Substitutions in a minibinder against a Bacillaceae flagellar protein

The binder covers a β-strand near the C-terminus of a flagellar protein from Bacillaceae, together with the loop leading into that strand and parts of the neighbouring helices and turns. It is an 84-residue minibinder that lays its own first strand alongside the target's.

Target sequence: MENGIEKLKHLPLSLYRPIQKKQNDTSFQTLFQEKLTISKHARARLDERNIVISDEKWNLMEDRLSEAKQKGIQDALFLSNEGAFIISVKNSTLITAMNRKEAASQIFTNINGTILLD

Starting binder sequence: QSFREQLSRAVEAMLRGEWLALDVEPARSAGVRSLILHRRGDDVSADADVDGEPIVARASPPSRAEEMRRFVDRVDAASRRAQQ

Computed backbone of the complex, before any changes:
């Protein structure tokens, strides 16, 4: 039942180091990776649609969340083969999920970015 | 519907403040490794990586529509080069 919607792995402790808050281009300091949490609503949607997100995909989503924050995106539509996801970039939270067919029939508003996942 | 057509529709929707989903498989077939569309107020930006070639556009009024159409053309051209 809880396929891949469980908490995903965070940064290994061996890579953890404090970093400067702001530098957005050239710093090679140890990074704080953004943790993407799953809202109660999104968890229900993932279950209802049988959407399974692999650990690798989840890590990619967290990397792209960090990039989205640097670009000033606040709310975004993330697109993948597994489905489409509305993510509050500001709150680092997966808000809802849908399968690809559902997403194809919708026009989204109240977001300010779209991100295609590899 | 081709990836170019989907991208054009998505960009035109963004100019209206609307957001459309894109199909991942046509994008992958076109050589697109990543795509980010973003709007902040009246400013729009688009970032793509087509088989390692970065394509970036940033635009404000009044030239947003033209610059975004050029972005779509550039992505399409890069996709065609990647397939040679």
């Amino acid at each position: 039942m809880e396929n891949g919607i469980e908490k995903l792995k965070h940064l290994p402790l061996s890579l953890y180091r404090p970093i400067q808050k702001k530098q957005n281009d050239t710093s090679f300091q140890t990074l704080f990776q953004e943790k993407l949490t799953i809202s109660k609503h999104a968890r229900a949607r993932l279950d209802e649609r049988n959407i399974v997100i692999s650990d690798e995909k989840w890590n990619l989503m967290e990397d792209r969340l960090s990039e989205a924050k640097q670009k000033g995106i606040q709310d975004a539509l993330f697109l993948s083969n597994e489905g489409a996801f509305i993510i509050s970039v500001k709150n680092s939270t997966l808000i809802t999920a849908m399968n690809r067919k559902e997403a194809a029939s919708q026009i989204f508003t109240n977001i300010n970015g779209t991100i295609l996942l590899d | 519907q081709s990836f170019r057509e989907q991208l054009s529709r998505a960009v035109e929707a963004m100019l209206r403040g609307e957001w459309l989903a894109l199909d991942v498989e046509p994008a992958r077939s076109a050589g697109v490794r990543s795509l980010i569309l973003h709007r902040r107020g009246d400013d729009v930006s688009a970032d793509a990586d087509v088989d390692g070639e970065p394509i970036v556009a940033r635009a404000s009024p009044p030239s947003r529509a033209e610059e975004m159409r050029r972005f779509v053309d550039r992505v399409d051209a890069a996709s065609r080069r990647a397939q040679q």

All structures and changes in binding described here come from computation, not measurement. Each mutant is made from the best design so far, called the parent, and compared with it. Substitutions are always in the binder.

1. L35R and I36L alter the binder's first strand, where L35 packs against and forms a backbone hydrogen bond with target L116, and I36 rests on target E67, K71 and I115. The mutant is predicted to be a much weaker binder than the parent. No reliable complex emerges. Arginine may be a poor neighbour for a nonpolar leucine, but the two effects cannot be separated.

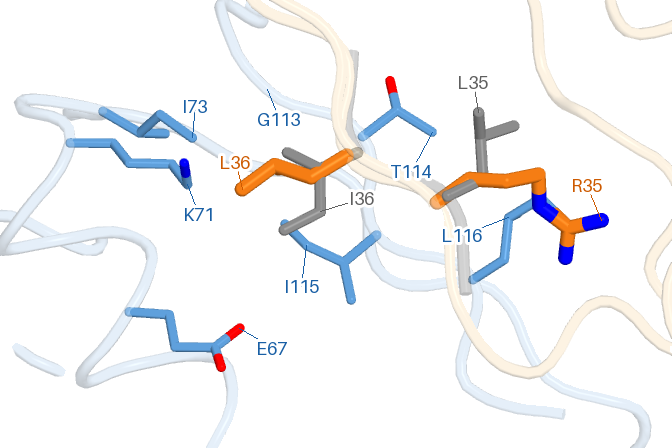
L35R and I36L near target E67, K71, I115 and L116, with old side chains in gray, new ones in orange and target residues in blue. The close-ups each come from a single predicted structure, whose polar contacts are dashed; the text follows the consensus of the predictions, so the two can differ.

2. L22R replaces a loop residue that grazes target L79, while I36R replaces the isoleucine lying on target E67, K71 and I115. Computation places the pair far below the parent. The binder finds no dependable position. Positive charge beside target K71 could be unfavourable, although either arginine may be responsible.

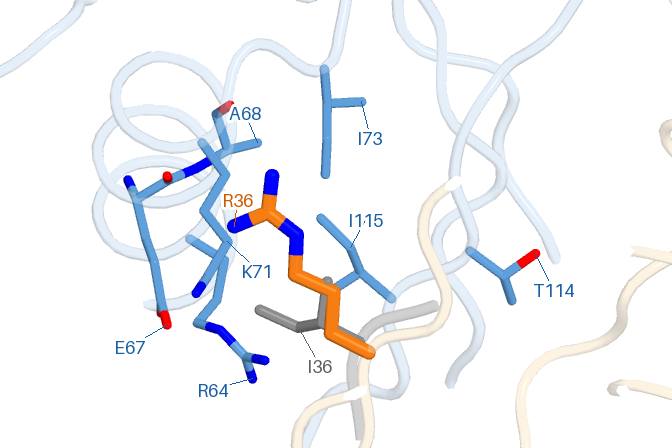
I36R overlaid on the parent's pose, near target E67, K71 and I115.

3. I36F changes the same strand position, and R39Y changes a residue whose backbone bonds to target N112. Predicted affinity falls relative to the parent. F36 keeps the isoleucine's contacts and also reaches target R64, but Y39 retains only part of the bonding to N112, and binder H38 loses touch with that residue. Disturbance at this end of the strand may outweigh the added packing.

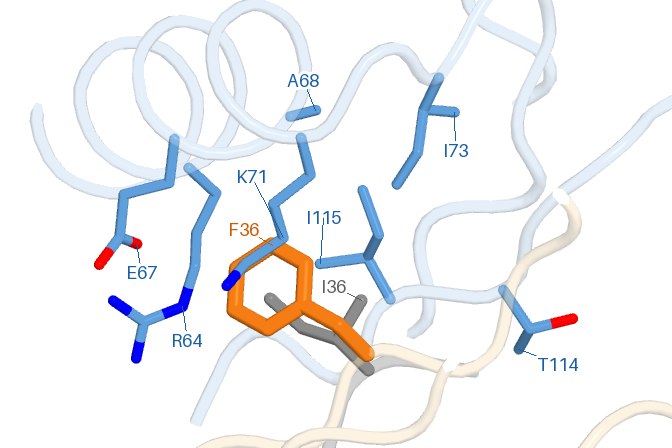
I36F among target R64, E67, K71 and I115.

4. A21R and A27P replace a loop alanine that sits against target A103 and an alanine in the second helix that brushes target L116. This mutant is expected to bind far more weakly than the parent. Its placement is uncertain. Arginine may crowd a space suited to a methyl group, and proline may distort the helix.

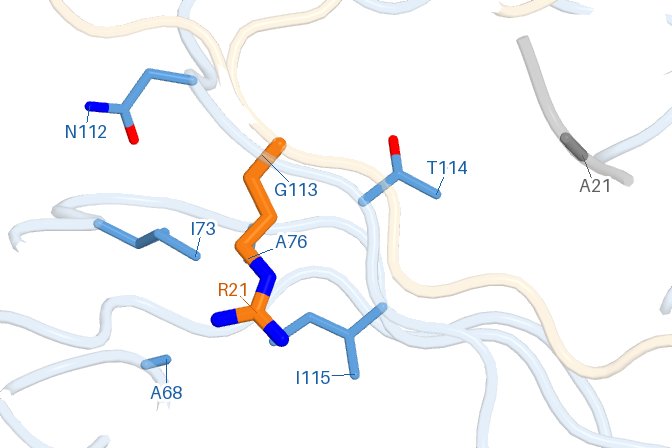
A21R overlaid on the parent's pose, with target I73, N112, T114 and I115.

5. I36P alone replaces the strand residue facing target E67, K71 and I115. The prediction ranks it far below the parent. No convincing complex forms. Proline lacks an amide hydrogen and restricts the backbone, so it probably deforms the strand between binder L35 and L37, which pair with target L116 and T114.

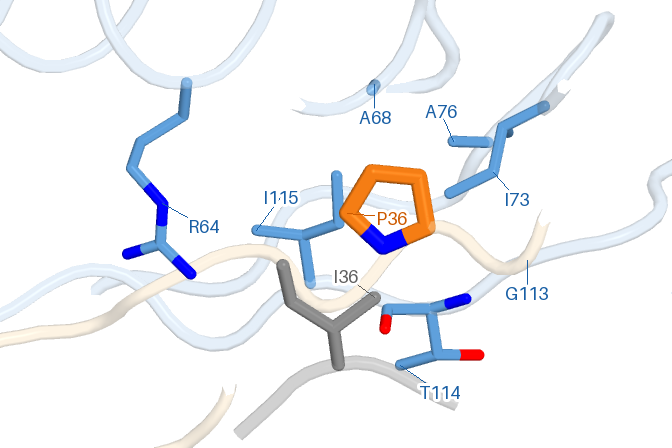
I36P overlaid on the parent's pose, near target R64, A68 and I115.

6. E18P changes a loop residue packed against target I107, and E25M changes a helix residue that only skims target N81. Modelled affinity drops sharply. The model cannot settle on a binding position. Proline might reshape the loop, but the loss of two negative charges could also matter.

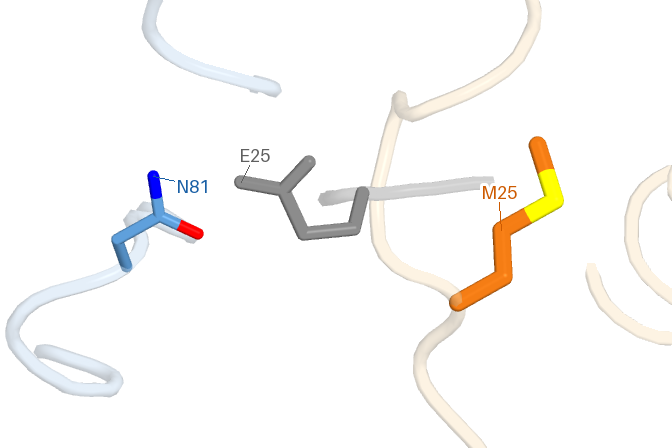
E25M overlaid on the parent's pose, beside target N81.

7. V24M replaces a helix residue touching target S80, N81 and L116, and L37I replaces the strand residue bonded through its backbone to target T114. The result is a much weaker predicted binder. M24 additionally reaches target L79 and D118 and I37 keeps the backbone bond, while binder H38 loses contact with target N112. These modest shifts do not explain so large a decline.

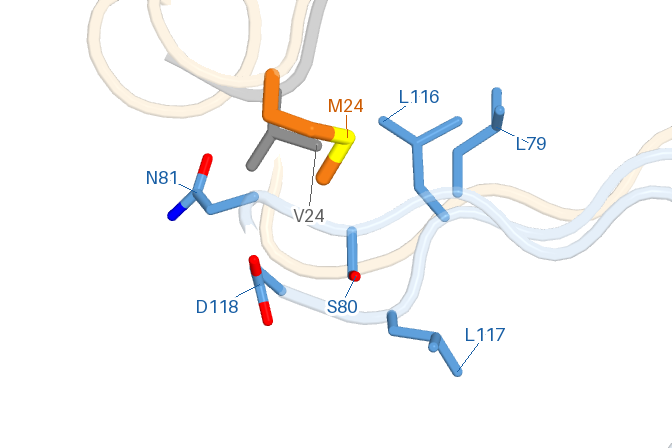
V24M against target L79, S80, N81, L116 and D118.

8. L20W enlarges the loop residue that rests on target I107. Computation puts this mutant far beneath the parent. It has no well-defined bound arrangement, which suggests that the rigid indole is too bulky for this part of the interface.

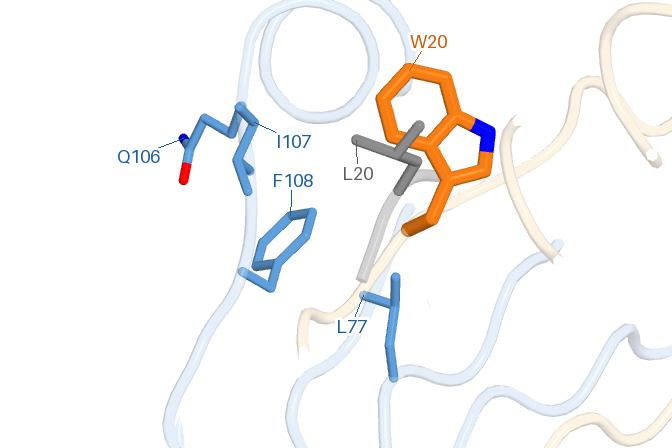
L20W overlaid on the parent's pose, near target Q106, I107 and F108.

9. W19F is combined with S29A. In the loop, W19 packs against target F108 and the stretch from I111 to T114, and hydrogen-bonds to the backbones of F108 and I111; S29, in the second helix, has no lasting target contact. Predicted affinity rises greatly, and the mutant becomes the parent. F19 keeps the F108 backbone bond and the packing on I111, N112 and G113 but gives up the rest, and binder R39 loses some bonding to N112. A29 stays clear of the target. The smaller ring may fit more comfortably, or alanine may stabilise the helix; neither substitution is tested alone.

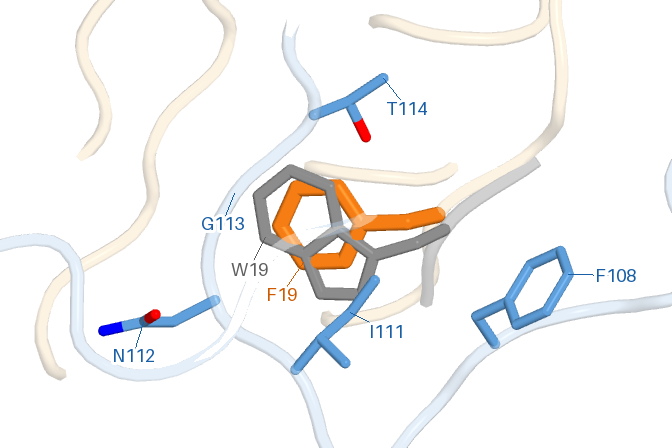
W19F among target F108, I111, N112, G113 and T114.

10. H38E replaces the strand histidine that lies against target G72, I73 and N112. The mutant is predicted to bind much less well than the new parent. E38 touches only I73. A carboxylate is costly to strip of water and probably makes a poor substitute for a flat ring against this nonpolar side chain.

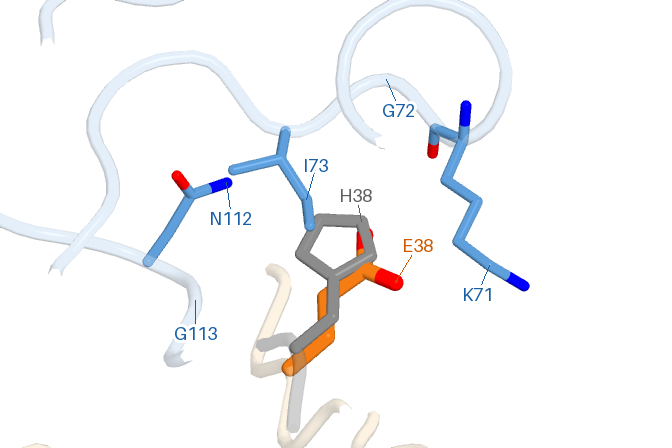
H38E near target G72, I73 and N112.

11. F19W restores tryptophan where phenylalanine packs on target I111, N112 and G113, and H38Q removes the ring beside target G72, I73 and N112. The computed ranking is far below the parent. W19 regains its original contacts, while Q38 packs on target K71 and I73 and bonds to the K71 backbone. More contacts evidently do not ensure a better prediction. The result is consistent with preferences for F19 and for a ring at 38, but establishes neither.

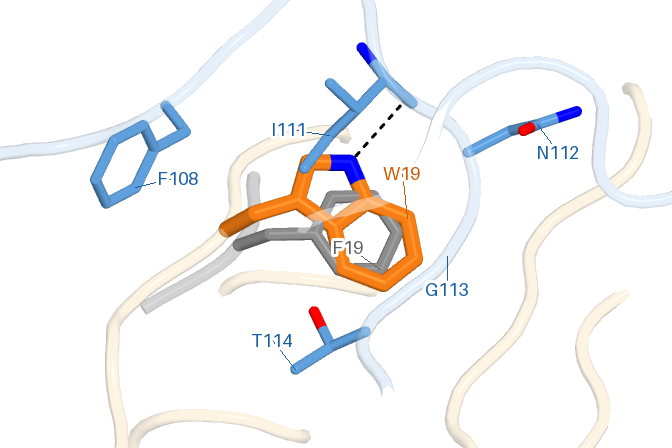
F19W among target F108, I111, N112 and T114.

12. V24I and E25A alter adjacent helix positions. In this parent, V24 touches target S80 and D118, and E25 forms a salt bridge with target R100. Expected affinity falls steeply. I24 contacts target L79, S80, N81 and L116, A25 makes no steady contact, and the backbone of binder L22 now bonds to R100. Loss of the salt bridge is a plausible cause, though a poor fit of isoleucine remains possible.

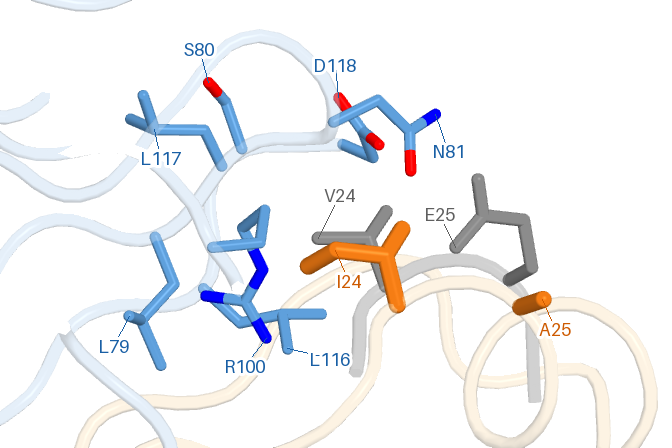
V24I and E25A near target L79, S80, R100 and L116.

13. H38Y exchanges the histidine on target G72, I73 and N112 for tyrosine. This mutant is a stronger predicted binder and becomes the parent. Y38 packs on target K71 and I73, binder R39 recovers its lost bonding to N112, and binder R40 now meets G72, although binder D47 comes close to the like charge of target E67. The larger ring probably covers the isoleucine and the lysine's aliphatic stem more effectively.

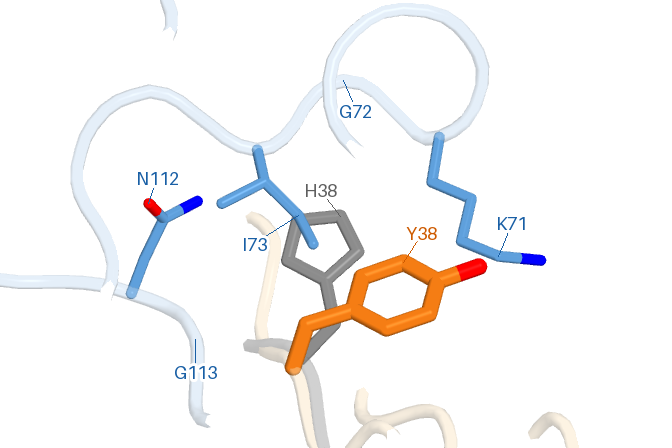
H38Y beside target K71, G72 and I73.

14. V24M is now made alone, at a position that touches target S80, N81, L116 and D118. Computation places it about level with the parent, which is kept. M24 trades N81 for target L79 and R100, and binder L22 gains contact with L116. Since methionine is tolerated here, suspicion in mutant 7 shifts towards L37I, although the parents differ.

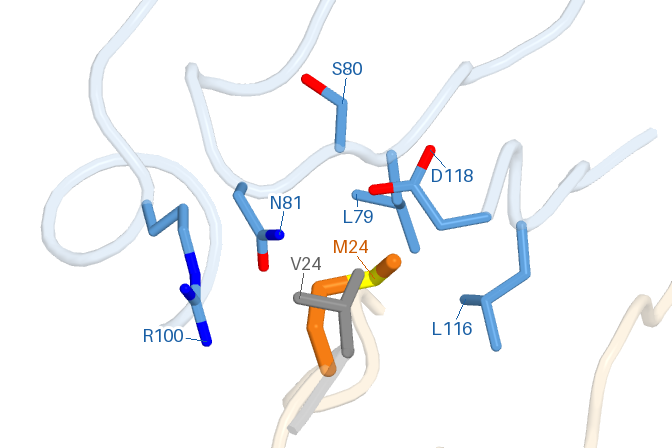
V24M among target L79, S80, R100, L116 and D118.

15. R40D reverses the charge of a strand residue that packs on target G72 and bonds to the backbone of target K71. Predicted affinity stays roughly level. D40 makes no persistent contact, so the arginine's interactions appear to be peripheral and dispensable.

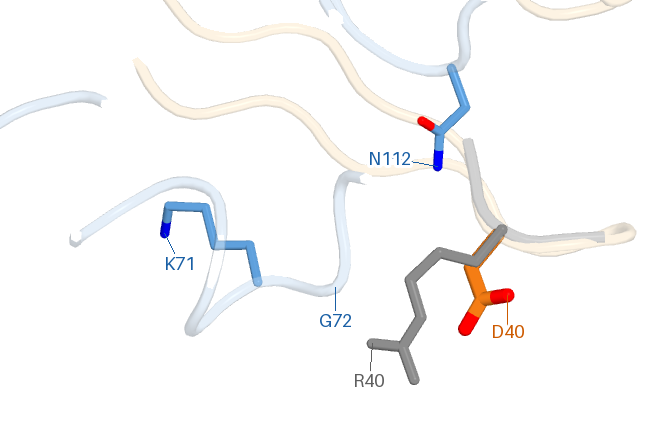
R40D near target K71, G72 and N112.

16. R33D reverses the charge of a first-strand residue that only grazes target L117. The mutant is expected to bind about as well as the parent. D33 brushes target D118 instead, and binder V24 loses its contact with L116. The side chain is probably too exposed for its charge to matter much.

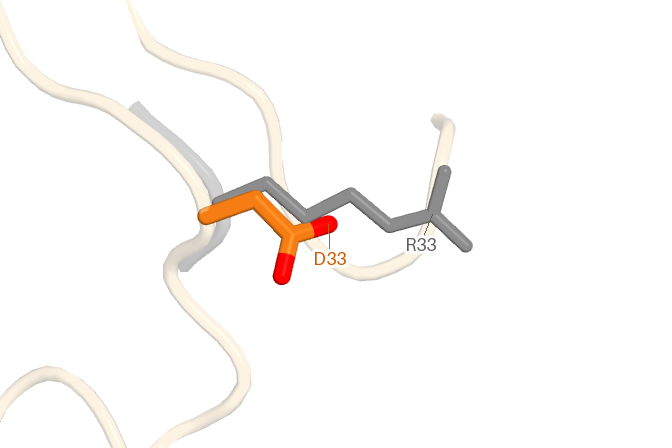
R33D, with no target residue close enough to be drawn.

17. R33S puts a small, neutral side chain in place of the same arginine at the edge of target L117. The prediction again leaves the mutant level with the parent. S33 makes only glancing contact with target D118, supporting the view that this position contributes little.

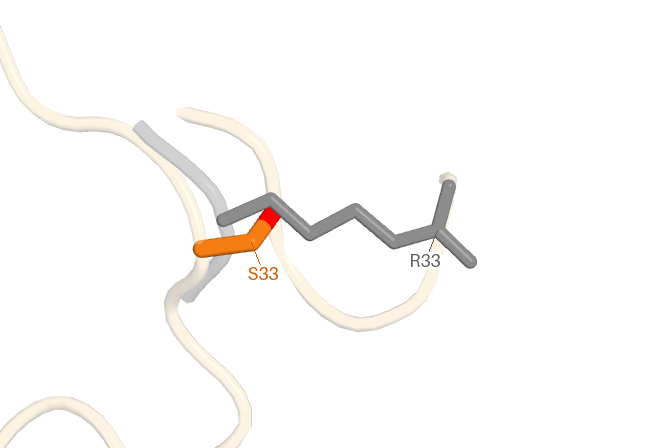
R33S, with no target residue within drawing range.

18. I36A shortens the side chain that lies on target E67, K71 and I115. Modelled affinity is essentially unchanged. A36 only skims target K71, T114 and I115, and binder D47 is no longer close to E67. Relief of that repulsion may offset the lost packing. Taken with I36P, the result suggests that backbone geometry matters more here than a large side chain.

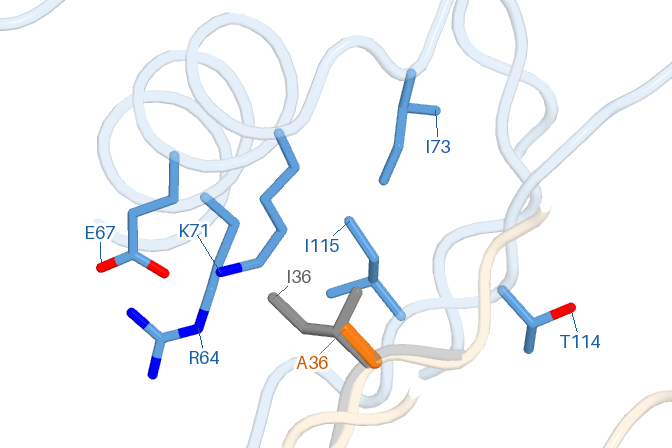
I36A near target E67, K71, T114 and I115.

19. L20Q makes the loop residue on target I107 polar. The mutant is predicted to be about as effective a binder as the parent. Q20 lightly touches target L77, Q106, I107 and T114. Glutamine is flexible and close to leucine in size, so the contrast with L20W suggests that bulk matters more than polarity.

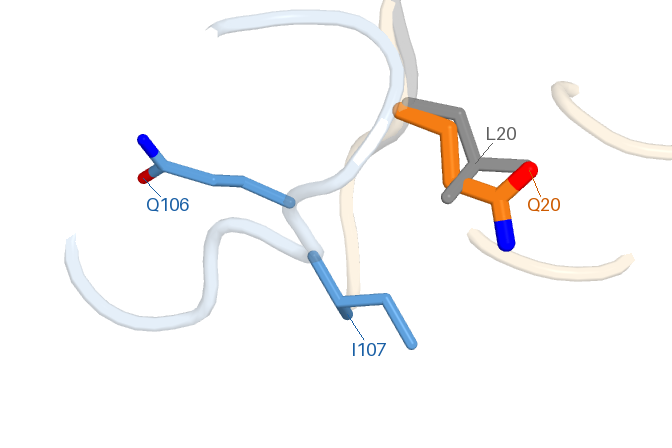
L20Q beside target Q106 and I107.

The best design overall is mutant 13, which carries W19F, S29A and H38Y. It is predicted to bind far better than the starting design, and its interface is modelled with confidence.

Final binder sequence: QSFREQLSRAVEAMLRGEFLALDVEPARAAGVRSLILYRRGDDVSADADVDGEPIVARASPPSRAEEMRRFVDRVDAASRRAQQ

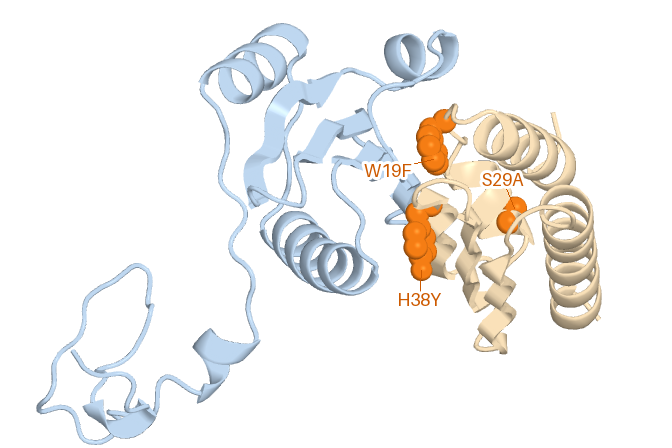
The whole final complex, with the target in pale blue, the binder in pale orange and side chains that differ from the start as orange spheres.

For this target, the predictions favour a binder whose backbone at L35, L37 and R39 pairs with target L116, T114 and N112. Position 36 accepts isoleucine or alanine, but proline should be avoided. At 38, where the side chain meets target K71 and I73, tyrosine is preferred to histidine, and glutamate is strongly disfavoured.

The binder's loop supplies the other main contact. The favoured design has phenylalanine at 19, against target I111, N112 and G113, with alanine at 29, though their contributions are unresolved. Position 20, by target I107, takes leucine or glutamine but not tryptophan. Valine or methionine serves at 24, near target S80 and L116, while positions 33 and 40 tolerate even charge reversal. E18, A21, L22, E25, A27, L35, L37 and R39 are changed only in pairs that lower predicted affinity, so retaining them is the cautious choice.